A binder for this site on a GIY-YIG nuclease family protein from Gammaproteobacteria had to solve a problem of mixed chemistry. Nonpolar side chains, which favor burial, lay among charged groups, which are costly to strip of water unless a partner replaces it.

Target sequence: MWSLYLVRTACDRLYTGITTDVERRFRQHSKGRGAKALRGKGPLTLEFHTPIGDRAQASRVEYRVKQLTRAQKEAVLIRQALPEHCLEPL

Starting nanobody sequence: QVQLQESGGGLVQAGGSLRLSCAASGTDLSINIVGWYRQAPGKERELVAGIRGDRPLVYADSVKGRFTISRDNAKNTVYLQMNSLKPEDTAVYYCAVVLPIQIPSGERYQYWGQGTQVTVSS

A model of the two together, with the target as the first chain:
Amino acid sequence: MWSLYLVRTACDRLYTGITTDVERRFRQHSKGRGAKALRGKGPLTLEFHTPIGDRAQASRVEYRVKQLTRAQKEAVLIRQALPEHCLEPL
Amino acid sequence: QVQLQESGGGLVQAGGSLRLSCAASGTDLSINIVGWYRQAPGKERELVAGIRGDRPLVYADSVKGRFTISRDNAKNTVYLQMNSLKPEDTAVYYCAVVLPIQIPSGERYQYWGQGTQVTVSS
Repeated sequence: MWSLYLVRTACDRLYTGITTDVERRFRQHSKGRGAKALRGKGPLTLEFHTPIGDRAQASRVEYRVKQLTRAQKEAVLIRQALPEHCLEPL
Repeated sequence: QVQLQESGGGLVQAGGSLRLSCAASGTDLSINIVGWYRQAPGKERELVAGIRGDRPLVYADSVKGRFTISRDNAKNTVYLQMNSLKPEDTAVYYCAVVLPIQIPSGERYQYWGQGTQVTVSS
């Protein structure tokens, strides 16, 4: 089961990722052992996560979520739900 | 334990203004995400505006330039100032709070108020 997650950096940027273990991956990022883009950007906040499905499905959702505007990502955090178009099959 | 109470609704003529309040107990709104939603009869609930800290995050296109979301930290209260009201703004307005995601469990908590009626007559 792959999940999509959003992380906020100390400089107020939103990072999108996918993982099979959200808690473990967030801990790796927080310790500077995760994504290069998040190193030195702490403290980090886990803002959102949701299960998606297999790796191929999660990769497609990740791509679509990365294309959202900042306002659209903030709406995800407020609603605690992804837009339906991000979840559509190919 | 977390409770939200909306107030400030009522009947107002088109072109008028109202200020809605969302007062919280059991949580500190300064660290939470707060949203105002509305639901008209027969329609789905829609996000109207959202705020985190002192930063408004989102406004629905239908209210942009007319509504303003803000916070008073001293009163643990979030406001929705509604200006230039139109009959289509008639709805029950709800506030909701999303607490920080709990670590390591990953649990998240969201709480809703009971709503306040806004009626805009033409």

All structures here were computed, and every outcome was judged from those models rather than measured. Residues are numbered sequentially along each chain, not by an antibody convention.

In the starting model, the binder's Ile33 in CDR1, framework Leu47, and Leu57 and Val58 in CDR2 gathered around the target's helical Ile78. CDR2 arginines formed salt bridges with the target's Asp12 and Glu47, while CDR3 lay along the target strand from Leu46 to His49. Each trial mutated the running best, initially this design.

## Trial 1: Val98 and Ile101

For the Val98Gln and Ile101Ala variant, predicted binding deteriorated sharply. In CDR3, Val98 had rested against target Gln80, and Ile101 had covered the target strand from Leu46 to His49. The variant gave no reliable pose. Alanine may have been too small to cover the strand, but the glutamine could also have been responsible.

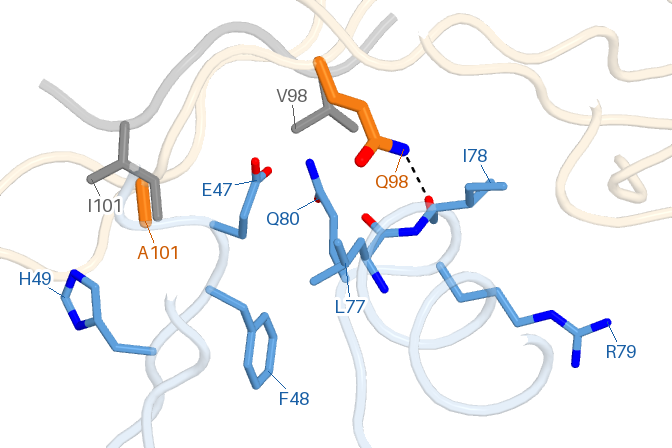
Ile101Ala and Val98Gln near target Glu47 to His49 and Leu77 to Gln80, with old side chains in gray, new ones in orange and target residues in blue. These views use one predicted model apiece and draw its polar contacts as dashes; only those that persist from model to model count as bonds in the text.

## Trial 2: Leu57 and Ile103

According to the structural model, Leu57Tyr with Ile103Asn greatly decreased binding. Leu57 had packed against target Glu74 and Ile78, while Ile103 in CDR3 had grazed target Phe26 and Leu46. Again the complex could not be modelled with confidence, so neither the bulkier ring nor the polar amide could be singled out.

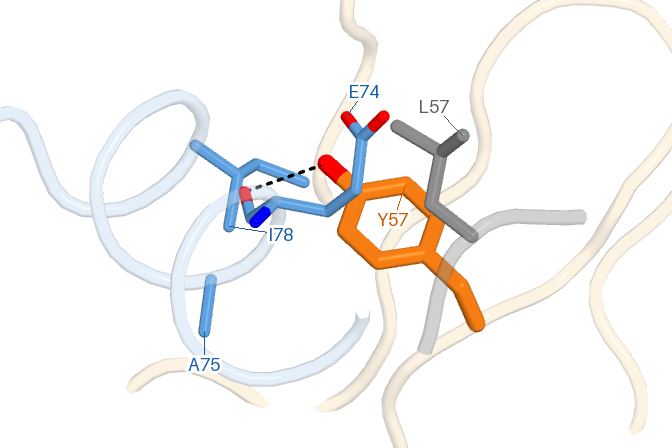
Leu57Tyr beside target Glu74, Ala75 and Ile78.

## Trial 3: Leu57 and Pro104

With Leu57Ile and Pro104Glu, predicted binding improved greatly, and this became the running best. Yet both positions lost contact: Ile57 left target Glu74 and Ile78, and Glu104 in CDR3 only brushed target Glu23 and Arg27, where proline had packed against Glu23.

The gains lay elsewhere in CDR2, as Arg52, Arg55 and Val58 gained packing against target Ile78, Glu74 and Arg79, respectively. Some contacts lapsed, including the hydrogen bond from framework Tyr37 to the backbone of target Ile78. The pair may have let CDR2 seat more favorably against the helix.

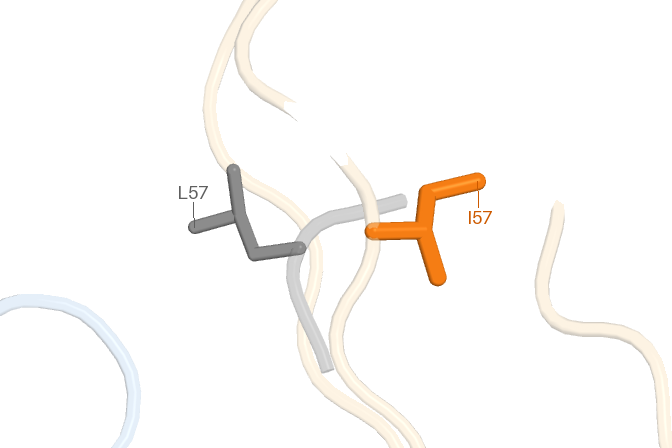
Leu57Ile, with the old binder superimposed on the new pose and no target residue near enough to draw.

## Trial 4: Arg108

For the Arg108His variant, predicted binding deteriorated. In the running best, this CDR3 arginine hydrogen-bonded to the backbone of target Glu47 and both bonded to and packed against target Gln80. Histidine kept only the bond to Gln80, probably because it was too short to span the two sites.

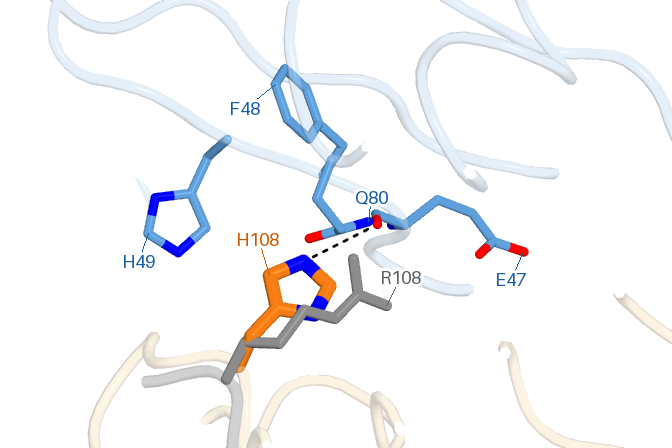
Arg108His near target Glu47, Phe48, His49 and Gln80.

## Trial 5: Tyr59 and Glu104

According to the model, Tyr59Gln with Glu104Leu greatly decreased binding. Tyr59 in CDR2 had made a backbone hydrogen bond to target Arg79, which glutamine did not keep, and Leu104 merely skimmed target Glu23. The binder's Arg52 lost its salt bridge to target Glu47, while framework Tyr37 returned to target Ile78. This suggested that the seating of CDR2 had been disturbed.

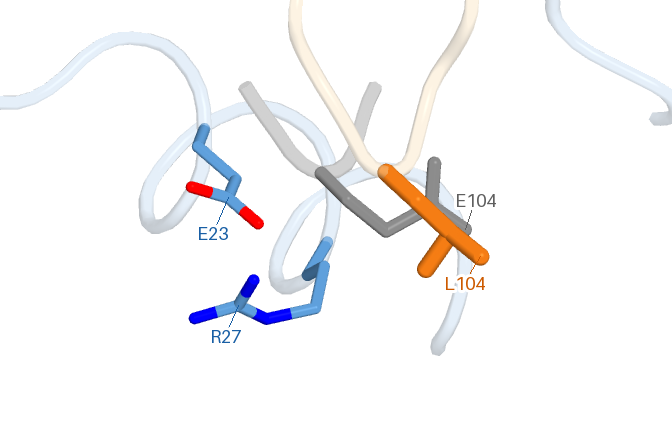
Glu104Leu near target Glu23 and Arg27.

## Trial 6: Ile33 and Glu104

With Ile33Pro and Glu104Asp, computed binding worsened markedly. Proline still packed against target Ile78, as isoleucine had, but the shorter aspartate lost the faint contact with target Glu23 and Arg27. The binder's Arg55 traded its salt bridge with target Glu74 for one with target Glu47. Either a constrained CDR1 backbone or the shortened acid might have prompted this rearrangement.

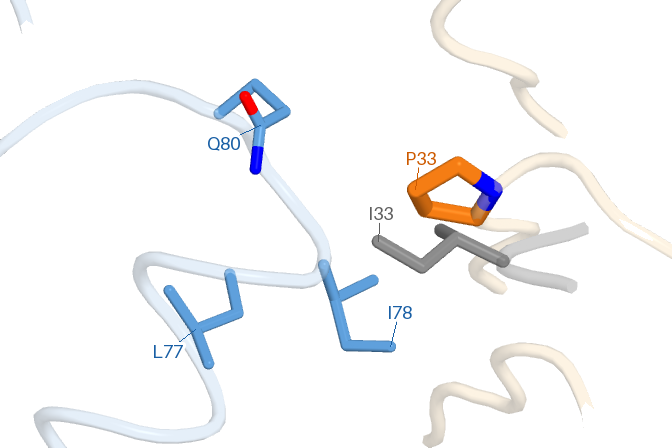
Ile33Pro near target Leu77, Ile78 and Gln80.

## Trial 7: Ile33 and Ile51

For the Ile33Gln and Ile51Leu variant, predicted binding deteriorated steeply. Position 33 exchanged packing against target Ile78 for a hydrogen bond to target Glu47, while position 51 in CDR2 remained at the fringe of Ile78. The binder's Arg52 lost both its salt bridge to Glu47 and its packing against Ile78. The new hydrogen bond was plausibly poor compensation, although the leucine's share was unknown.

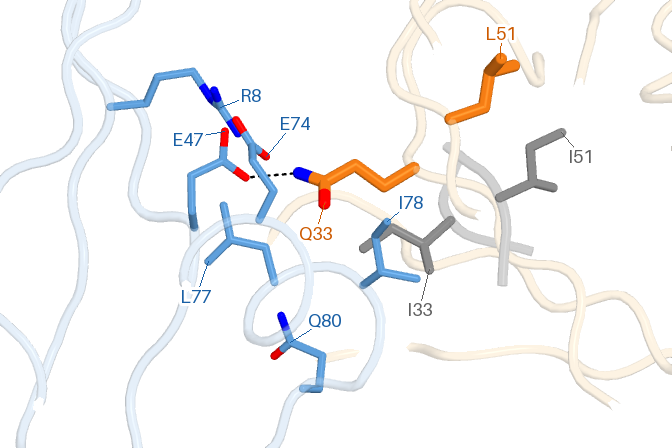
Ile33Gln and Ile51Leu near target Arg8, Glu47, Glu74, Leu77, Ile78 and Gln80.

## Trial 8: Val58 and Glu104

According to the model, Val58Ala with Glu104Pro greatly decreased binding. Valine had packed against target Ala75, Ile78 and Arg79, whereas alanine scarcely reached Ile78. The restored proline again met target Glu23, and the binder's Arg52 and Arg55 lost their packing on the helix. Trimming the valine probably cost useful burial, but undoing part of trial 3 could also have mattered.

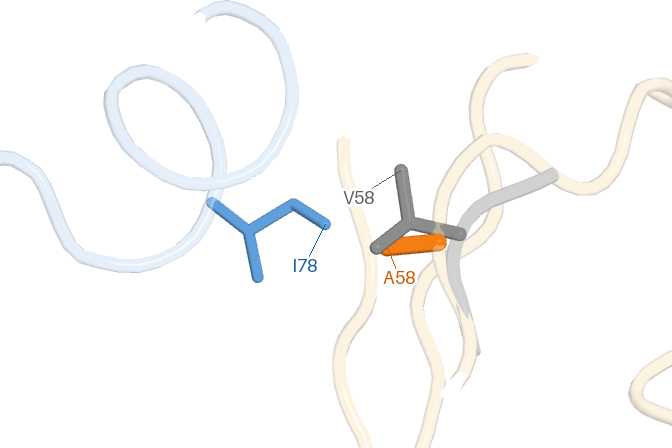
Val58Ala beside target Ile78, with the old binder superimposed on the new pose.

## Trial 9: Ile101 and Ile103

With Ile101Phe and Ile103Tyr, predicted binding worsened. Phenylalanine covered the same target strand as Ile101 had. In the running best, Ile103 packed against target Phe26 and Leu46, and tyrosine retained only Phe26. The aromatic rings added bulk without finding new partners and may have fitted less closely.

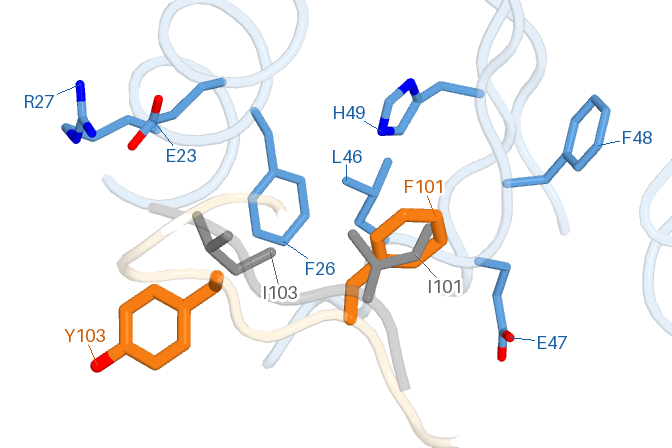
Ile101Phe and Ile103Tyr near target Glu23, Phe26, Arg27 and Leu46 to His49.

## Trial 10: Gly106

For the Gly106Leu variant, predicted binding improved, making it the running best. This CDR3 glycine had offered only a backbone hydrogen bond to target His49. Leucine preserved the bond and added packing against target Val22, Glu23 and His49. The gain probably came from covering surface that glycine had left open, since even a charged residue such as glutamate has a nonpolar stem.

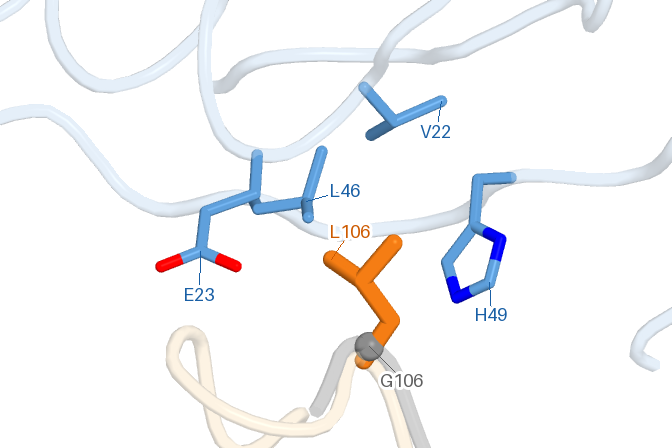
Gly106Leu among target Val22, Glu23, Leu46 and His49.

## Trial 11: Ile31 and Ile103

According to the model, Ile31Thr with Ile103Pro increased binding, and both were carried forward. Position 31 in CDR1 had no persistent target contact before or after. Ile103 had by now been packing against target Phe26, Arg27 and Leu46, and proline kept only Phe26, so the contacts did not explain the gain. Proline may have stiffened CDR3 in a suitable shape, but its effect was not separated from the threonine's.

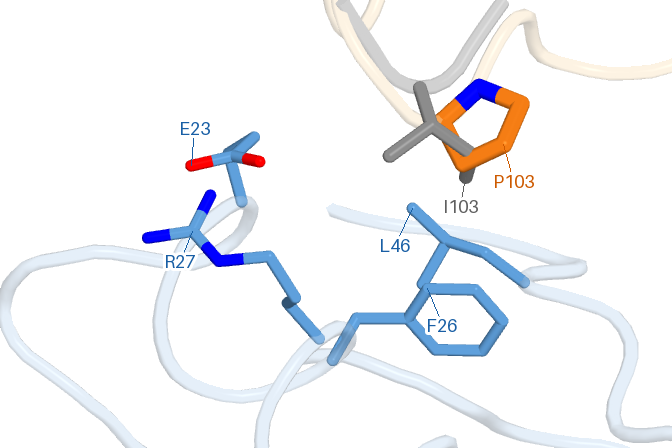
Ile103Pro near target Glu23, Phe26, Arg27 and Leu46.

## Trial 12: Leu106

With Leu106Pro, predicted binding worsened sharply. Proline retained the backbone hydrogen bond and packing at target His49 but no longer reached target Val22 or Glu23. The binder's Arg108 also lost its bond to the backbone of target Glu47. The ring probably both reduced coverage and distorted the neighboring loop.

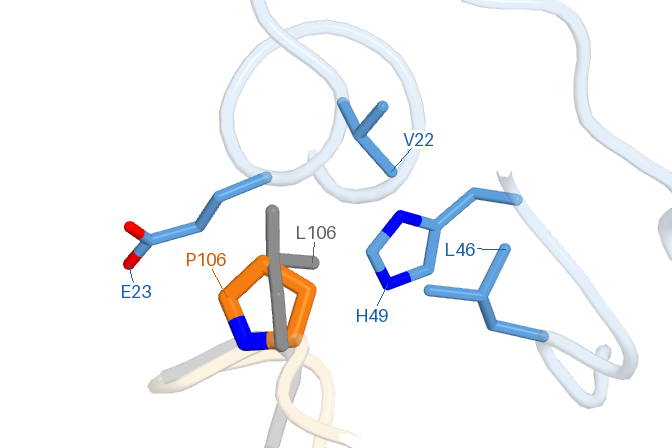
Leu106Pro among target Val22, Glu23, Leu46 and His49.

## Trial 13: Leu106

For the Leu106Arg variant, predicted binding deteriorated. Arginine kept leucine's packing against target Val22, Glu23 and His49 and the backbone bond, and the binder's Arg108 even regained contact with target Gln80. Lost contacts therefore did not explain the result. With no salt bridge to Glu23 appearing, the new charge may have been partly buried without compensation.

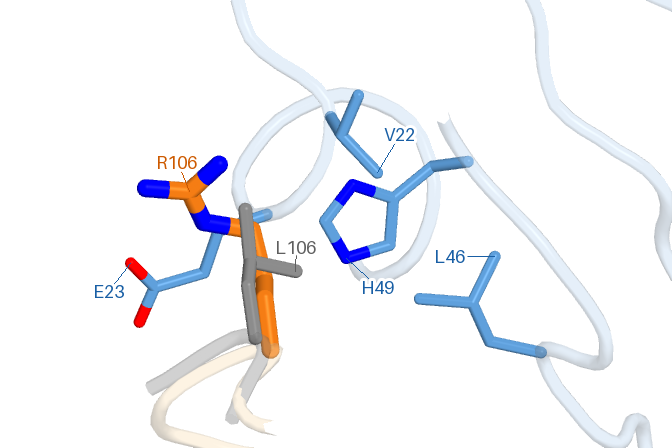
Leu106Arg among target Val22, Glu23, Leu46 and His49.

## Trial 14: Ile101 and Glu107

According to the model, Ile101Pro with Glu107Leu greatly decreased binding. Proline held target Leu46 and Glu47 but relinquished Phe48 and His49, while position 107 in CDR3 remained without a stable partner. The binder's Val98 and Pro103 lost their packing, and Leu106 lost its backbone bond to target His49. These losses suggested a change in loop shape, perhaps imposed by the proline.

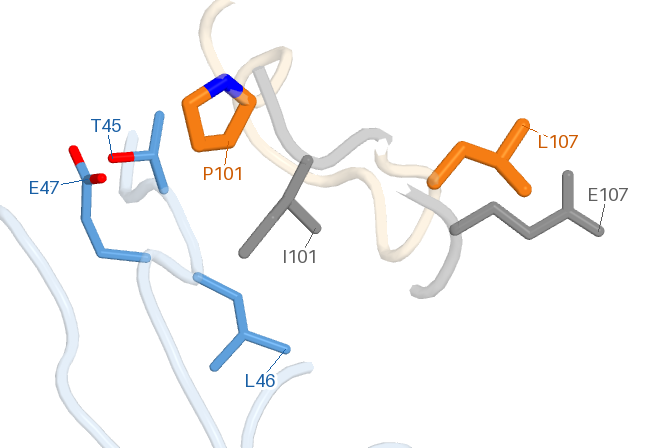
Ile101Pro and Glu107Leu near target Thr45, Leu46 and Glu47, with the old binder superimposed on the new pose.

## Trial 15: Tyr59 and Arg108

With Tyr59Gly and Arg108Lys, computed binding worsened considerably. Glycine lost the backbone bond to target Arg79, and lysine replaced arginine's bond to the backbone of target Glu47 with a salt bridge to that residue. The pose shifted, bringing framework Tyr37 onto target Ile78 while the binder's Arg52 and Arg55 lost helix contacts. The resemblance to trial 5 hinted that the tyrosine helped position CDR2, though neither trial isolated it.

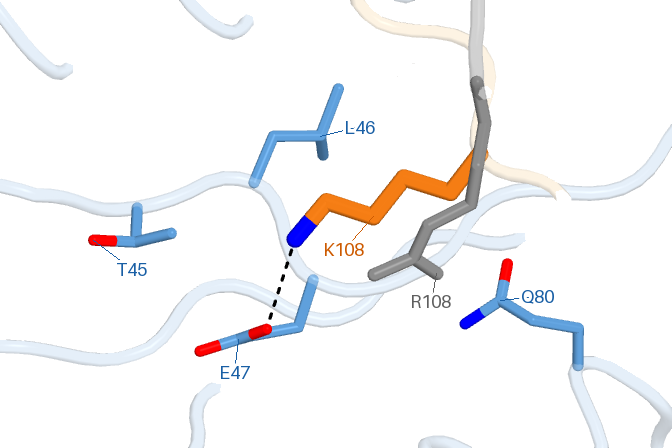
Arg108Lys near target Thr45, Leu46, Glu47 and Gln80.

## Trial 16: Ile101 and Leu106

For the Ile101Thr and Leu106Ile variant, predicted binding deteriorated sharply. Threonine exchanged broad packing along the target strand for a hydrogen bond to the backbone of Leu46. Ile106 met target Glu23 and Phe26, abandoning Val22 and His49, and the binder's Pro103 left Phe26. Polarity at 101 or branching close to the backbone at 106 may have displaced the loop.

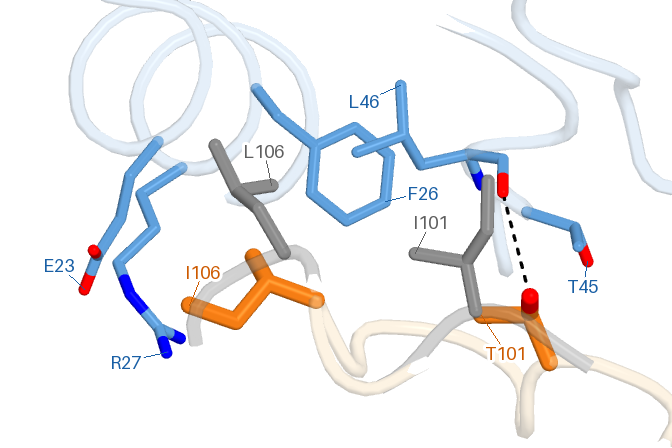
Leu106Ile and Ile101Thr near target Glu23, Phe26, Arg27, Thr45 and Leu46.

## Trial 17: Arg55

According to the model, Arg55Tyr left binding essentially unaffected, and the running best kept its arginine. Arg55 formed salt bridges with target Asp12 and Glu74 but sat near the like charges of target Arg8 and Arg70. Tyrosine hydrogen-bonded to Arg8 and Asp12 and packed against both, as well as Glu74. Those contacts and relief from repulsion apparently balanced the lost salt bridges.

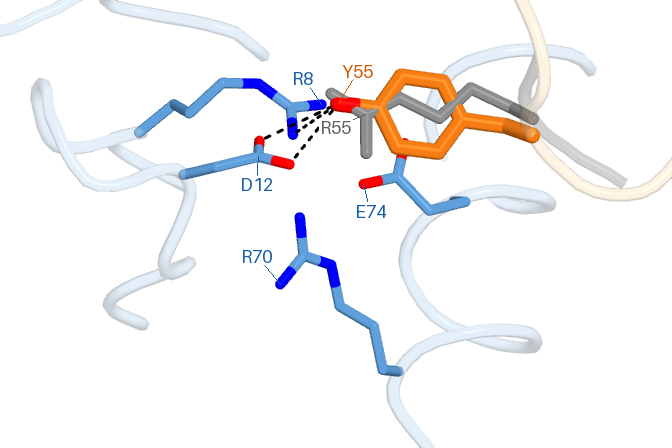
Arg55Tyr among target Arg8, Asp12, Arg70 and Glu74.

## Trial 18: Arg52 and Gln110

With Arg52His and Gln110Tyr, predicted binding worsened. Histidine preserved packing against target Ile78 and avoided repulsion from target Arg8, but lost the salt bridge to target Glu47. Position 110 in CDR3 only grazed target Gln80 in either form. The binder's Arg108 took up a salt bridge with Glu47, while Val98 left Gln80. The replacement bridge may not have fully compensated.

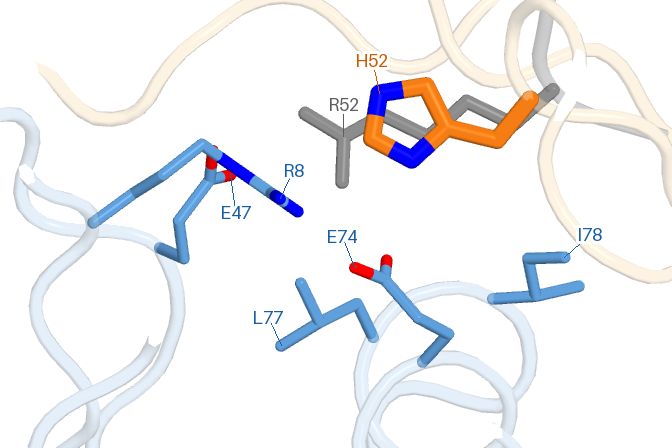
Arg52His near target Arg8, Glu47, Glu74, Leu77 and Ile78.

## Trial 19: Arg55 and Leu106

For the Arg55Ala and Leu106Ala variant, predicted binding deteriorated. Ala55 still touched target Glu74 but could form no salt bridges, and Ala106 kept its contacts with target His49 while losing Val22 and Glu23. The binder's Arg52 switched its salt bridge from target Glu47 to Glu74, and Tyr59 lost its bond to target Arg79. Both truncations removed interactions, so either could have contributed.

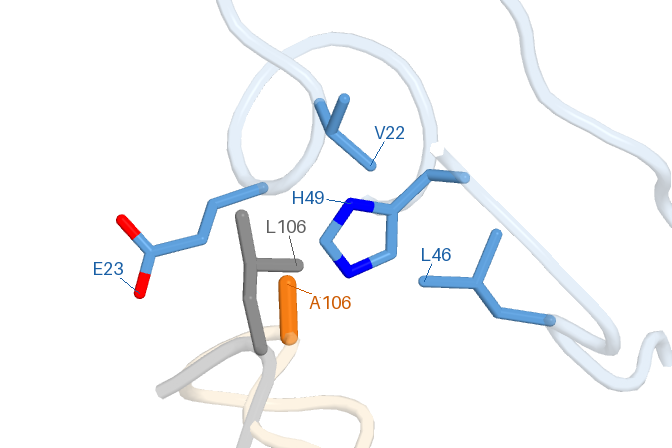
Leu106Ala among target Val22, Glu23, Leu46 and His49.

## What the target asked of a binder

The best design overall came from trial 11 and carried Ile31Thr, Leu57Ile, Ile103Pro, Pro104Glu and Gly106Leu. Its interface was modelled with confidence, and its predicted binding was far better than that of the starting design.

Final nanobody sequence: QVQLQESGGGLVQAGGSLRLSCAASGTDLSTNIVGWYRQAPGKERELVAGIRGDRPIVYADSVKGRFTISRDNAKNTVYLQMNSLKPEDTAVYYCAVVLPIQPESLERYQYWGQGTQVTVSS

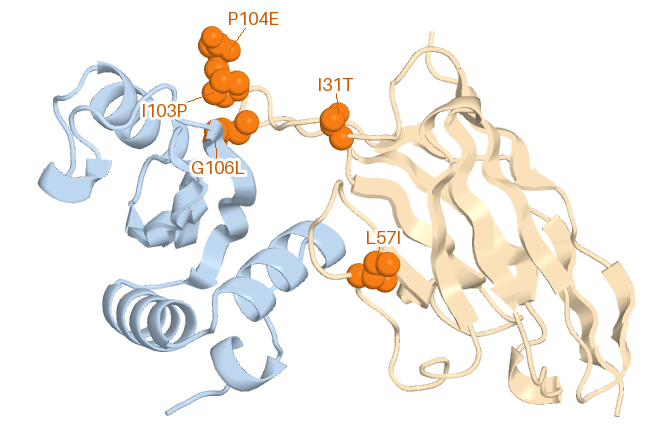
The final complex, with the target in pale blue, the binder in pale orange and side chains that differ from the start as orange spheres.

Along the target strand and the nearby helix, the predictions favored aliphatic side chains of moderate size. The binder's Ile101 covered target Leu46 to His49, Pro103 met target Phe26, and Leu106 reached target Val22 and Glu23 while keeping a backbone bond to His49. The preference at 106 was the clearest, since leucine outperformed glycine, proline and arginine in single mutations.

Around target Ile78 and Arg79, the predictions favored nonpolar packing by the binder's Ile33 and Val58, alongside the backbone bond from Tyr59, although this evidence came from paired mutations. Ile57 and Glu104 helped as a pair despite little direct contact. At target Glu47, the models favored long arginines, with binder position 52 supplying a salt bridge and 108 reaching the backbone. Position 55, facing mixed charges, accepted arginine or tyrosine about equally.

The predictions argued against shortening Arg108, placing proline or a positive charge at 106, and, less directly, shrinking Val58 or Ile101. They also disfavored designs that traded nonpolar packing for an isolated hydrogen bond or pulled CDR2 away from target Glu74 and Ile78.